Substitutions in a minibinder against the transcriptional regulator DegU

The target is the transcriptional regulatory protein DegU from Firmicutes bacterium ADurb.BinA052, possibly a single domain of it.

Target sequence: MSRTRVIIADDRREVRSGLRAVLEEEQARFVIIEAADLRQLMSQLQHLCVDLVLLDWELGPISGRDILAMLKGVCPSTRVVALSARPEARSSALASGATAFVLKADCVEAVLTAVRSAMGSRGDDQWKEGMR

The starting design is a helical minibinder of 81 residues, and modelling cannot tell with any certainty how it sits on the target.

Starting sequence: QEEKIENMTEEEKKEYKELKKEAIELLREMFEFFKKGAGKNKKLNRKKLRLGIDLVDLLSKPNSVKVKKEELEAIKEKIKQ

Here is the predicted structure of the unmutated complex.
Amino acid sequence: MSRTRVIIADDRREVRSGLRAVLEEEQARFVIIEAADLRQLMSQLQHLCVDLVLLDWELGPISGRDILAMLKGVCPSTRVVALSARPEARSSALASGATAFVLKADCVEAVLTAVRSAMGSRGDDQWKEGMR
Amino acid sequence: QEEKIENMTEEEKKEYKELKKEAIELLREMFEFFKKGAGKNKKLNRKKLRLGIDLVDLLSKPNSVKVKKEELEAIKEKIKQ
């Protein structure tokens, strides 16, 4: 069973822990890496591109748009789900090339739906077939 | 760390603010490089990513403003290469 490598990039431990718990509900389908800041995110990308990044749109110190541009440049096949506490960030994140957008206040199913949608463009039949 | 920053004089705080602004602008310019040259030269992409990490480290390390200025100039020189 092939596992999906995911980076959770958010500066708040509570958010990273919550997102990890959500992903772990998928029966060990994910190899989860945490990045607390831009430096840790960039360090991970020096070693290996991952399949998915859950990106805090306000991670800083530069804009989420610029971070997403870096991700696409270094790792073109990596999918990005943008997360924000600000609903107005949705249009900017999607226009910048994020595969999906999630409000941080949204429930667990919204996060999982966004992750499934982002991963579906890579082999949706395989994903759904494993859940049968 | 943050304690070191809090102990700075008002002049040092001002210098740090300007240094931070310059470092962030340089980091953004390097990420524009990724947009323009993505995927063409993997060795150059890695070098630029390393220099980006150095810039972020400069902002976070508990070093004096003088040391940070010296580090910034060294990074700027490597970017030219």

All structures and effects described here are model predictions, untested by experiment. Each design makes a substitution in the reference, meaning the best design so far, and is compared with it. The starting design is the first reference.

1. Glycine in place of Leu49, in the binder's third helix, is expected to weaken binding. Neither version has a reliable pose, so contacts cannot explain the loss. Glycine removes a hydrophobic side chain and tends to loosen helices, and either effect could contribute. Leu49 stays.

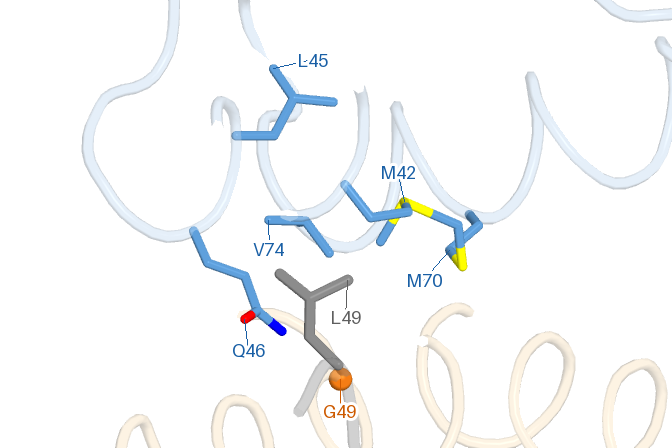
Glycine in place of Leu49, with the old side chain in gray, the new residue in orange, and target Met42, Leu45, Gln46, Met70 and Val74 in blue. These views use one predicted model apiece and draw its polar contacts as dashes; the text counts only contacts that most of the models share.

2. Versus the reference, a design with valine in place of Ala38 is predicted to bind about equally well. This binder position lies in the loop between the second and third helices. The added bulk leaves the placement on the target as uncertain as before, and alanine is kept.

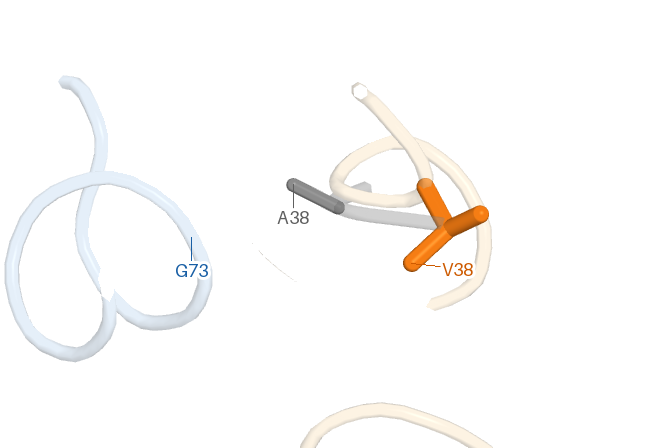
Valine in place of Ala38, shown with target Gly73.

3. If the binder has isoleucine in place of Leu49, binding is likely to be comparable. The pose is still unresolved. Isoleucine matches leucine in size and hydrophobicity, which may be why it is tolerated where glycine is not. The reference does not change.

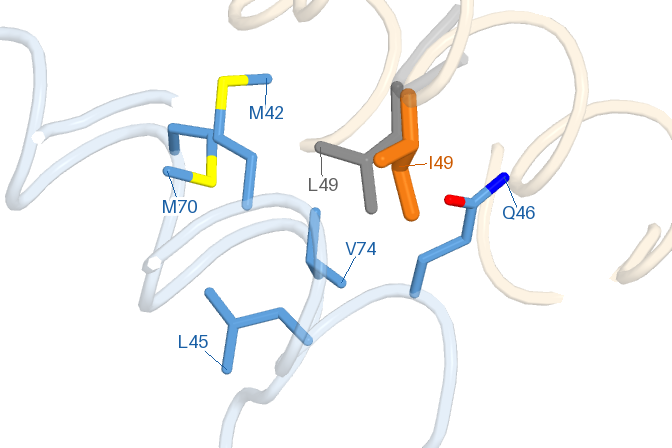
Isoleucine in place of Leu49, shown with target Met42, Leu45, Gln46, Met70 and Val74.

4. Aspartate in place of Asn45, in the binder's third helix, is expected to leave binding much as it is. The substitution trades a neutral amide for a negative charge of similar shape. Asparagine's contacts cannot be read from the uncertain reference pose, and aspartate finds no lasting partner on the target. Asn45 is retained.

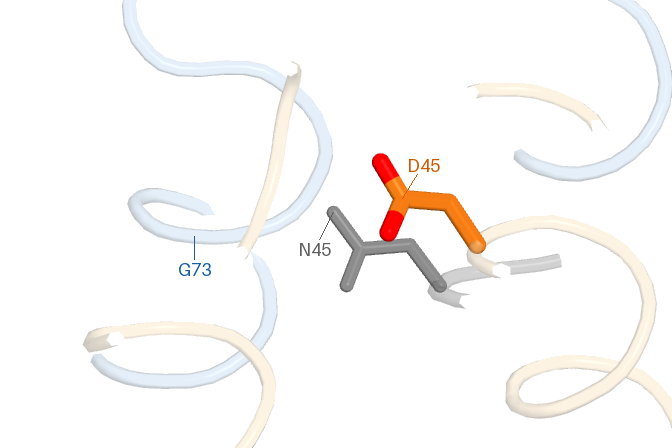
Aspartate in place of Asn45, shown with target Gly73.

5. Against the reference, phenylalanine in place of Glu32 gives about the same predicted binding. Exchanging an acid for an aromatic ring in the binder's second helix is a large chemical change, yet the binder still has no well-defined position on the target. The substitution is set aside.

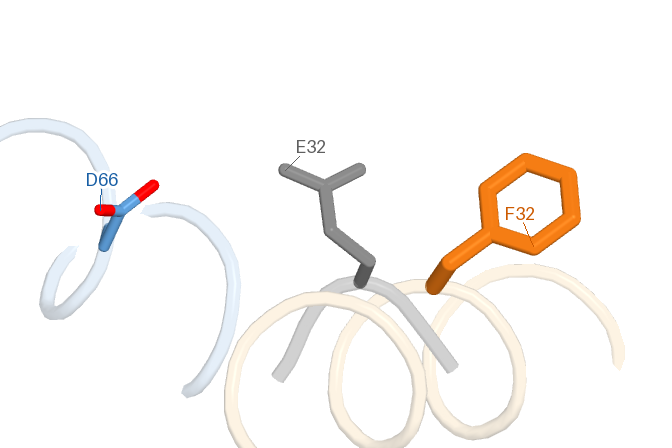
Phenylalanine in place of Glu32, shown with target Asp66.

6. With alanine in place of Val56, in the binder's third helix, binding is likely to be similar. There is no dependable pose with either residue. Since trimming the side chain costs nothing evident, valine may be contributing little. The starting design remains the reference.

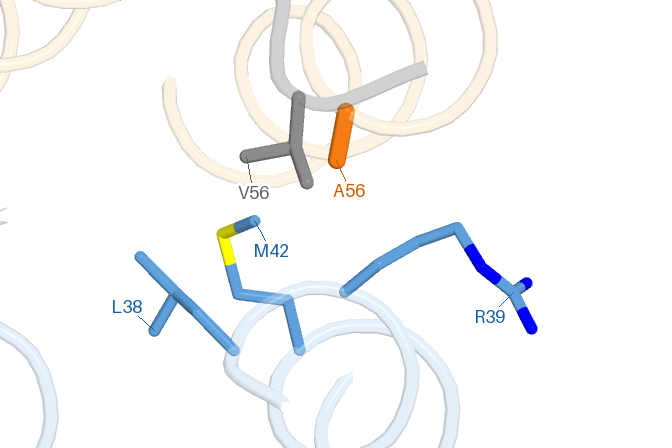
Alanine in place of Val56, shown with target Leu38, Arg39 and Met42.

7. Glutamine in place of Leu49 is expected to weaken the binder's hold. Again there is no trustworthy pose to inspect. Glutamine is close to leucine in size and suits helices, but it is polar. Taken with glycine and isoleucine, it suggests that this position needs hydrophobic bulk, and leucine stays.

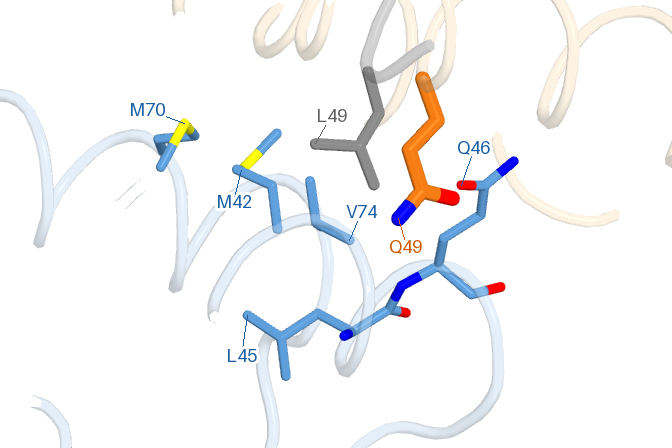
Glutamine in place of Leu49, shown with target Met42, Leu45, Gln46, Met70 and Val74.

8. Compared with the reference, a design with leucine in place of Val56 is predicted to bind better. Where valine gave no clear pose, the binder now settles with Leu56 against target Leu38, Arg39 and Pro61. Leucine probably reaches a nonpolar patch, including the hydrocarbon stem of the arginine, that valine and alanine are too short to fill. This design becomes the reference.

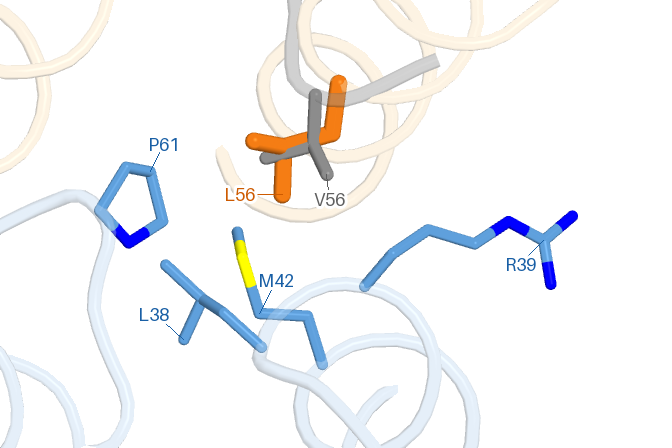
Leucine in place of Val56, shown with target Leu38, Arg39, Met42 and Pro61.

9. If glutamate is put in place of Arg50, in the binder's third helix, binding is likely to be comparable. Arginine lies near the similarly charged target Arg39, whereas glutamate only grazes target Gln46. Elsewhere, binder Phe31 gains contact with target Ile67, and binder Asn45 hydrogen bonds to the backbone of target Gly73. The apparent repulsion seems to cost little, so Arg50 stays.

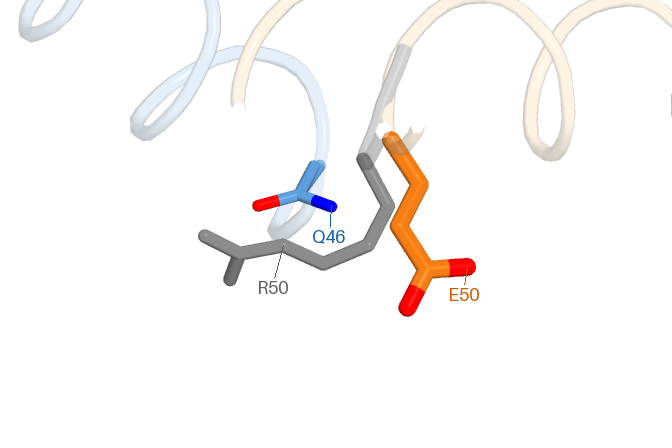
Glutamate in place of Arg50, shown with target Gln46.

10. Arginine in place of Lys35, in the binder's second helix, is expected to leave binding essentially unchanged. Both residues form a salt bridge with target Asp66 and rest on Ala69. Arginine also lies against target Arg65, where added packing may be offset by the like charge. Binder Asn45 and Arg46 gain hydrogen bonds to the target backbone, and Arg50 moves away from target Arg39, without net benefit. Lysine is kept.

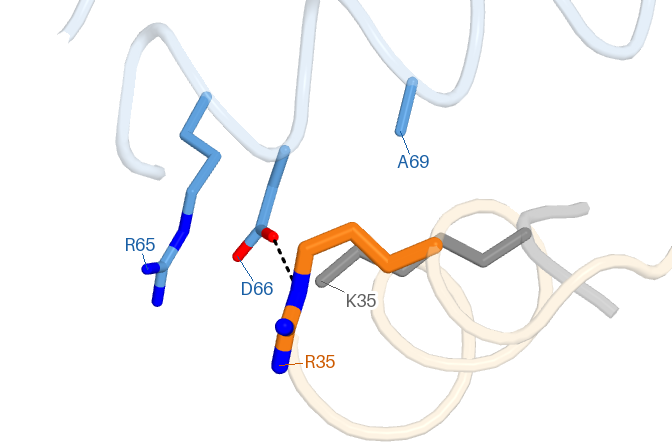
Arginine in place of Lys35, shown with target Arg65, Asp66 and Ala69.

11. Versus the reference, threonine in place of Asp57, in the binder's third helix, is modelled as binding about equally well. Aspartate leans on target Arg39 and forms a salt bridge with it, while threonine hardly reaches it. Binder Ile53 and Arg50 also draw away from that arginine, and Asn45 gains its hydrogen bond to target Gly73. The salt bridge appears dispensable, perhaps because water competes for it. Asp57 remains.

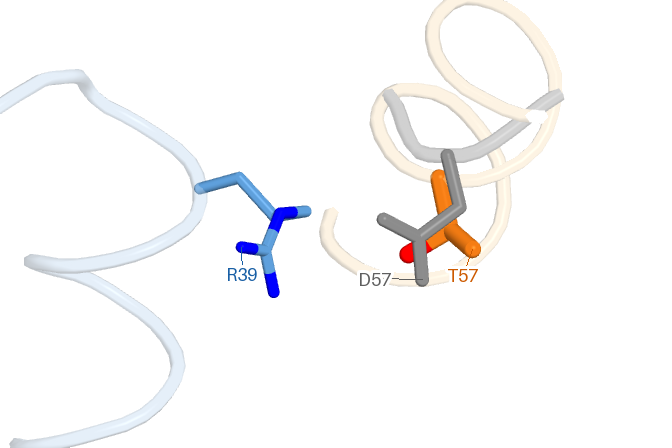
Threonine in place of Asp57, shown with target Arg39.

12. With leucine in place of Arg46, in the binder's third helix, binding is likely to be much the same. Arginine just brushes target Gln46, and leucine makes no persistent contact, so there is seemingly little to lose here. Binder Asn45 again bonds to target Gly73, and Arg50 leaves target Arg39. The substitution is not carried forward.

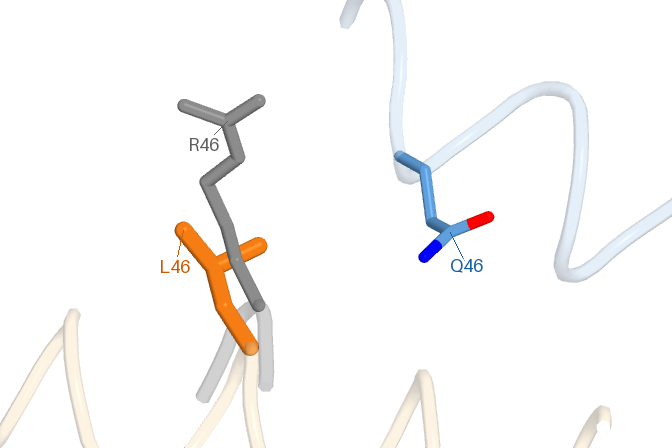
Leucine in place of Arg46, shown with target Gln46.

13. Glutamate in place of Asp57 is expected to make little difference to binding. The longer acid still lies against target Arg39 but loses the salt bridge. Binder Phe31 picks up target Ile67, and Arg50 is no longer near target Arg39. As with threonine, the result suggests that the ion pair is not decisive. The reference stands.

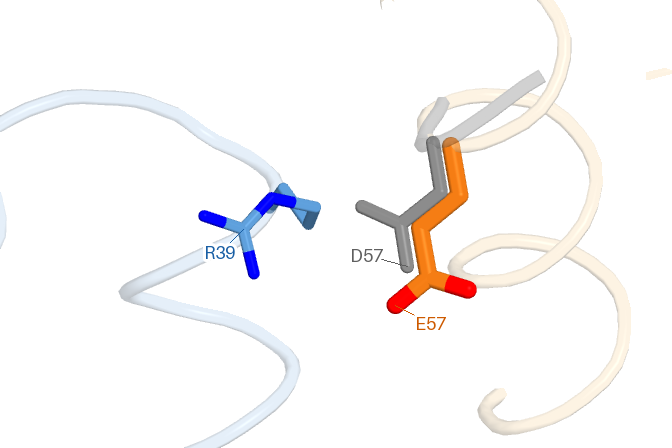
Glutamate in place of Asp57, shown with target Arg39.

14. Relative to the reference, methionine in place of Leu49 has about the same predicted affinity. Leucine can now be seen nestling against target Met42, Leu45 and Gln46. Methionine keeps these neighbours and extends to Met70 and Val74, while binder Arg50 shifts away from target Arg39. This largely nonpolar setting fits the earlier losses with glycine and glutamine, but extra reach brings no evident gain. Leu49 is retained.

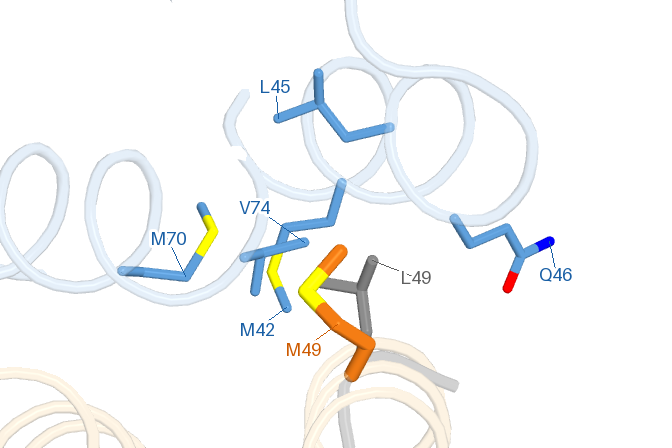
Methionine in place of Leu49, shown with target Met42, Leu45, Gln46, Met70 and Val74.

15. If the binder carries glutamate in place of Ala38, binding is likely to be comparable. Alanine makes only glancing contact with target Gly73, and glutamate has no stable contact at all. Like the valine result, this points to a loop position at the margin of the interface. Alanine stays.

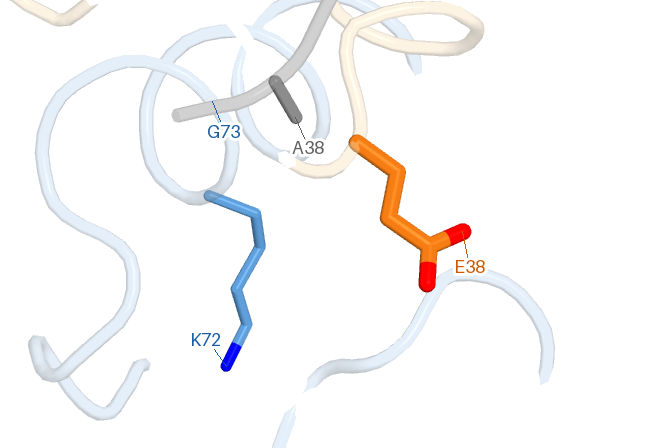
Glutamate in place of Ala38, shown with target Lys72 and Gly73.

16. Alanine in place of Phe31, in the binder's second helix, is expected to improve binding greatly. Phenylalanine presses on target Met42, Ile62, Asp66 and Met70, while alanine keeps only Asp66 and Met70. A shorter contact list does not by itself explain such a gain. One plausible reading is that the ring crowds the interface and a methyl group lets the helix seat more comfortably. This design, with Ala31 and Leu56, becomes the reference.

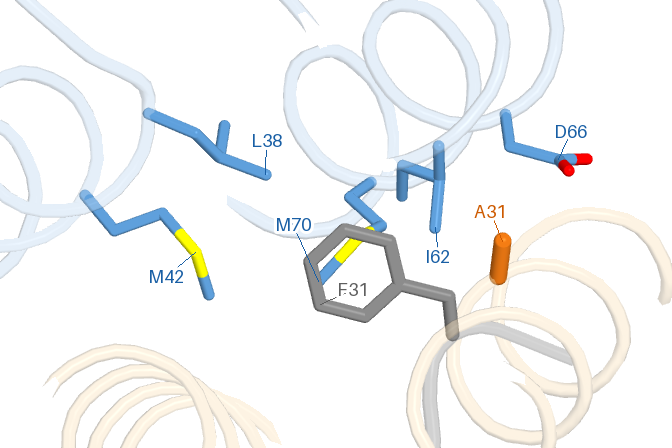
Alanine in place of Phe31, shown with target Leu38, Met42, Ile62, Asp66 and Met70.

17. Versus the reference, a design with lysine in place of Ile24, in the binder's second helix, is predicted to bind worse. Isoleucine sits against Pro61 in a target loop, whereas lysine only skims Pro61 and Ile62. These nonpolar residues offer nothing to a charged group, so the loss probably reflects poorer hydrophobic packing. Ile24 is kept.

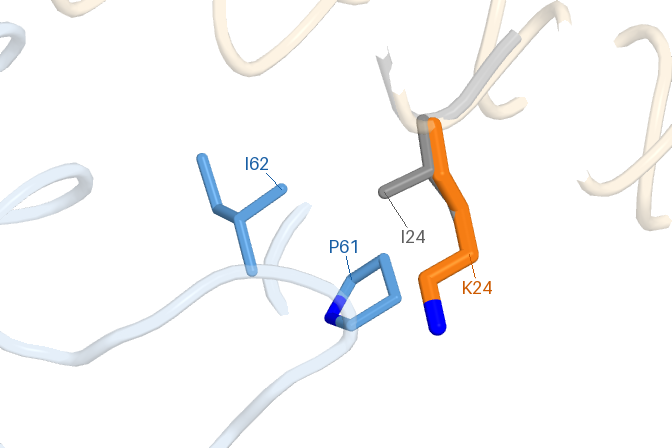
Lysine in place of Ile24, shown with target Pro61 and Ile62.

18. If arginine is put in place of Lys35, now alongside Ala31, binding is likely to be better. As in design 10, it preserves the salt bridge to target Asp66 and the contact with Ala69, and adds packing against the positively charged Arg65. This time binder Glu32 also ceases to lie near target Asp66, which may relieve repulsion between the acids. Arginine's own contacts do not explain the different outcome, but the references differ only at position 31, so its benefit seems to depend on the alanine. This design becomes the reference.

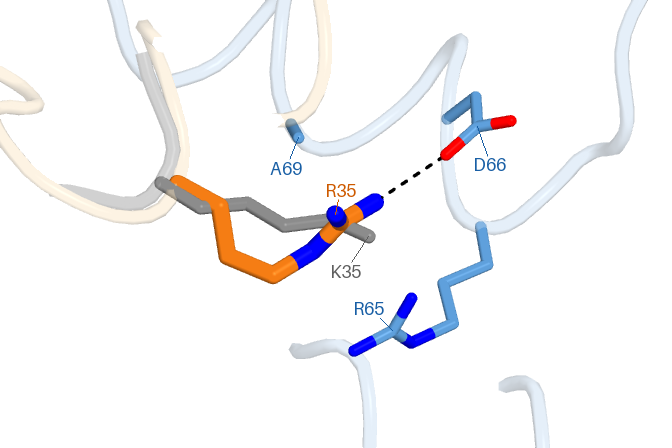
Arginine in place of Lys35, shown with target Arg65, Asp66 and Ala69.

19. Lysine in place of Phe34, in the binder's second helix, is expected to weaken binding severely. The ring covers target Ala69, Met70, Gly73 and Val74, and lysine holds on to none of them. The pose shifts as well: binder Arg35 loses target Arg65, Asp66 and Ala69, binder Arg28 takes over the salt bridge to Asp66, and Glu32 comes near that acid again. Binder Ile53 gains contact with target Arg39. The ring appears to anchor the helix on a hydrophobic patch unsuited to a charge, and Phe34 stays.

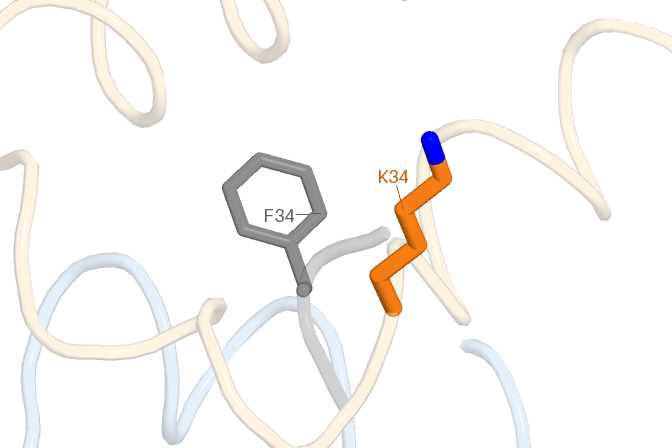
Lysine in place of Phe34, with the old binder laid onto the new pose and no target residue close enough to be drawn.

The best design overall is design 18, which carries leucine in place of Val56, alanine in place of Phe31 and arginine in place of Lys35. It is predicted to bind far better than the starting design, with a confidently modelled interface.

Final sequence: QEEKIENMTEEEKKEYKELKKEAIELLREMAEFFRKGAGKNKKLNRKKLRLGIDLLDLLSKPNSVKVKKEELEAIKEKIKQ

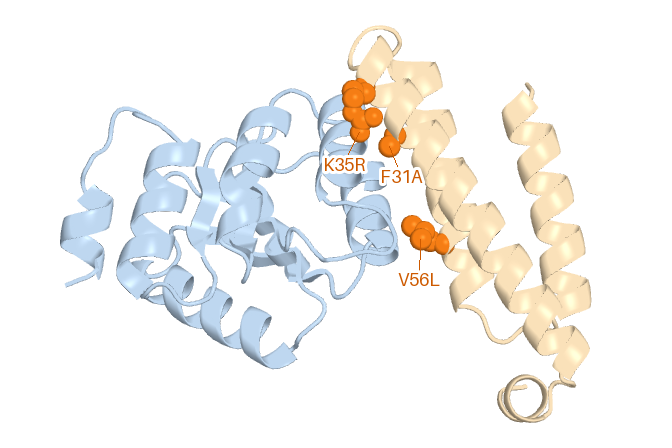
The whole final complex, with the target in pale blue, the binder in pale orange and the side chains that differ from the start as orange spheres.

The predictions favor a binder that lays two helices across a mostly hydrophobic face of DegU. On the binder's second helix, they favor Phe34 over target Ala69, Met70, Gly73 and Val74, a small residue at position 31 against target Asp66 and Met70, and nonpolar Ile24 on target Pro61. Binder Leu27 rests on target Ile62, though it was never varied. Once position 31 is alanine, arginine is preferred to lysine at position 35, pairing with target Asp66.

On the binder's third helix, they favor leucine over smaller residues at position 56, against target Leu38, Arg39 and Pro61. Position 49 calls for a sizeable hydrophobic side chain facing target Met42, Leu45, Gln46 and Val74, with leucine, isoleucine or methionine all serving. Binder Ile53, also never varied, adds packing on target Met42 and Gln46. Binder Asn45 and Arg46 hydrogen bond to the target backbone and Asp57 pairs with target Arg39, but these positions tolerated substitution in earlier references, as did 32, 38 and 50.

The predictions disfavor lysine at binder positions 24 and 34, glycine or glutamine at 49, and a bulky phenylalanine at 31. Above all, they favor nonpolar side chains sized to the space the target offers.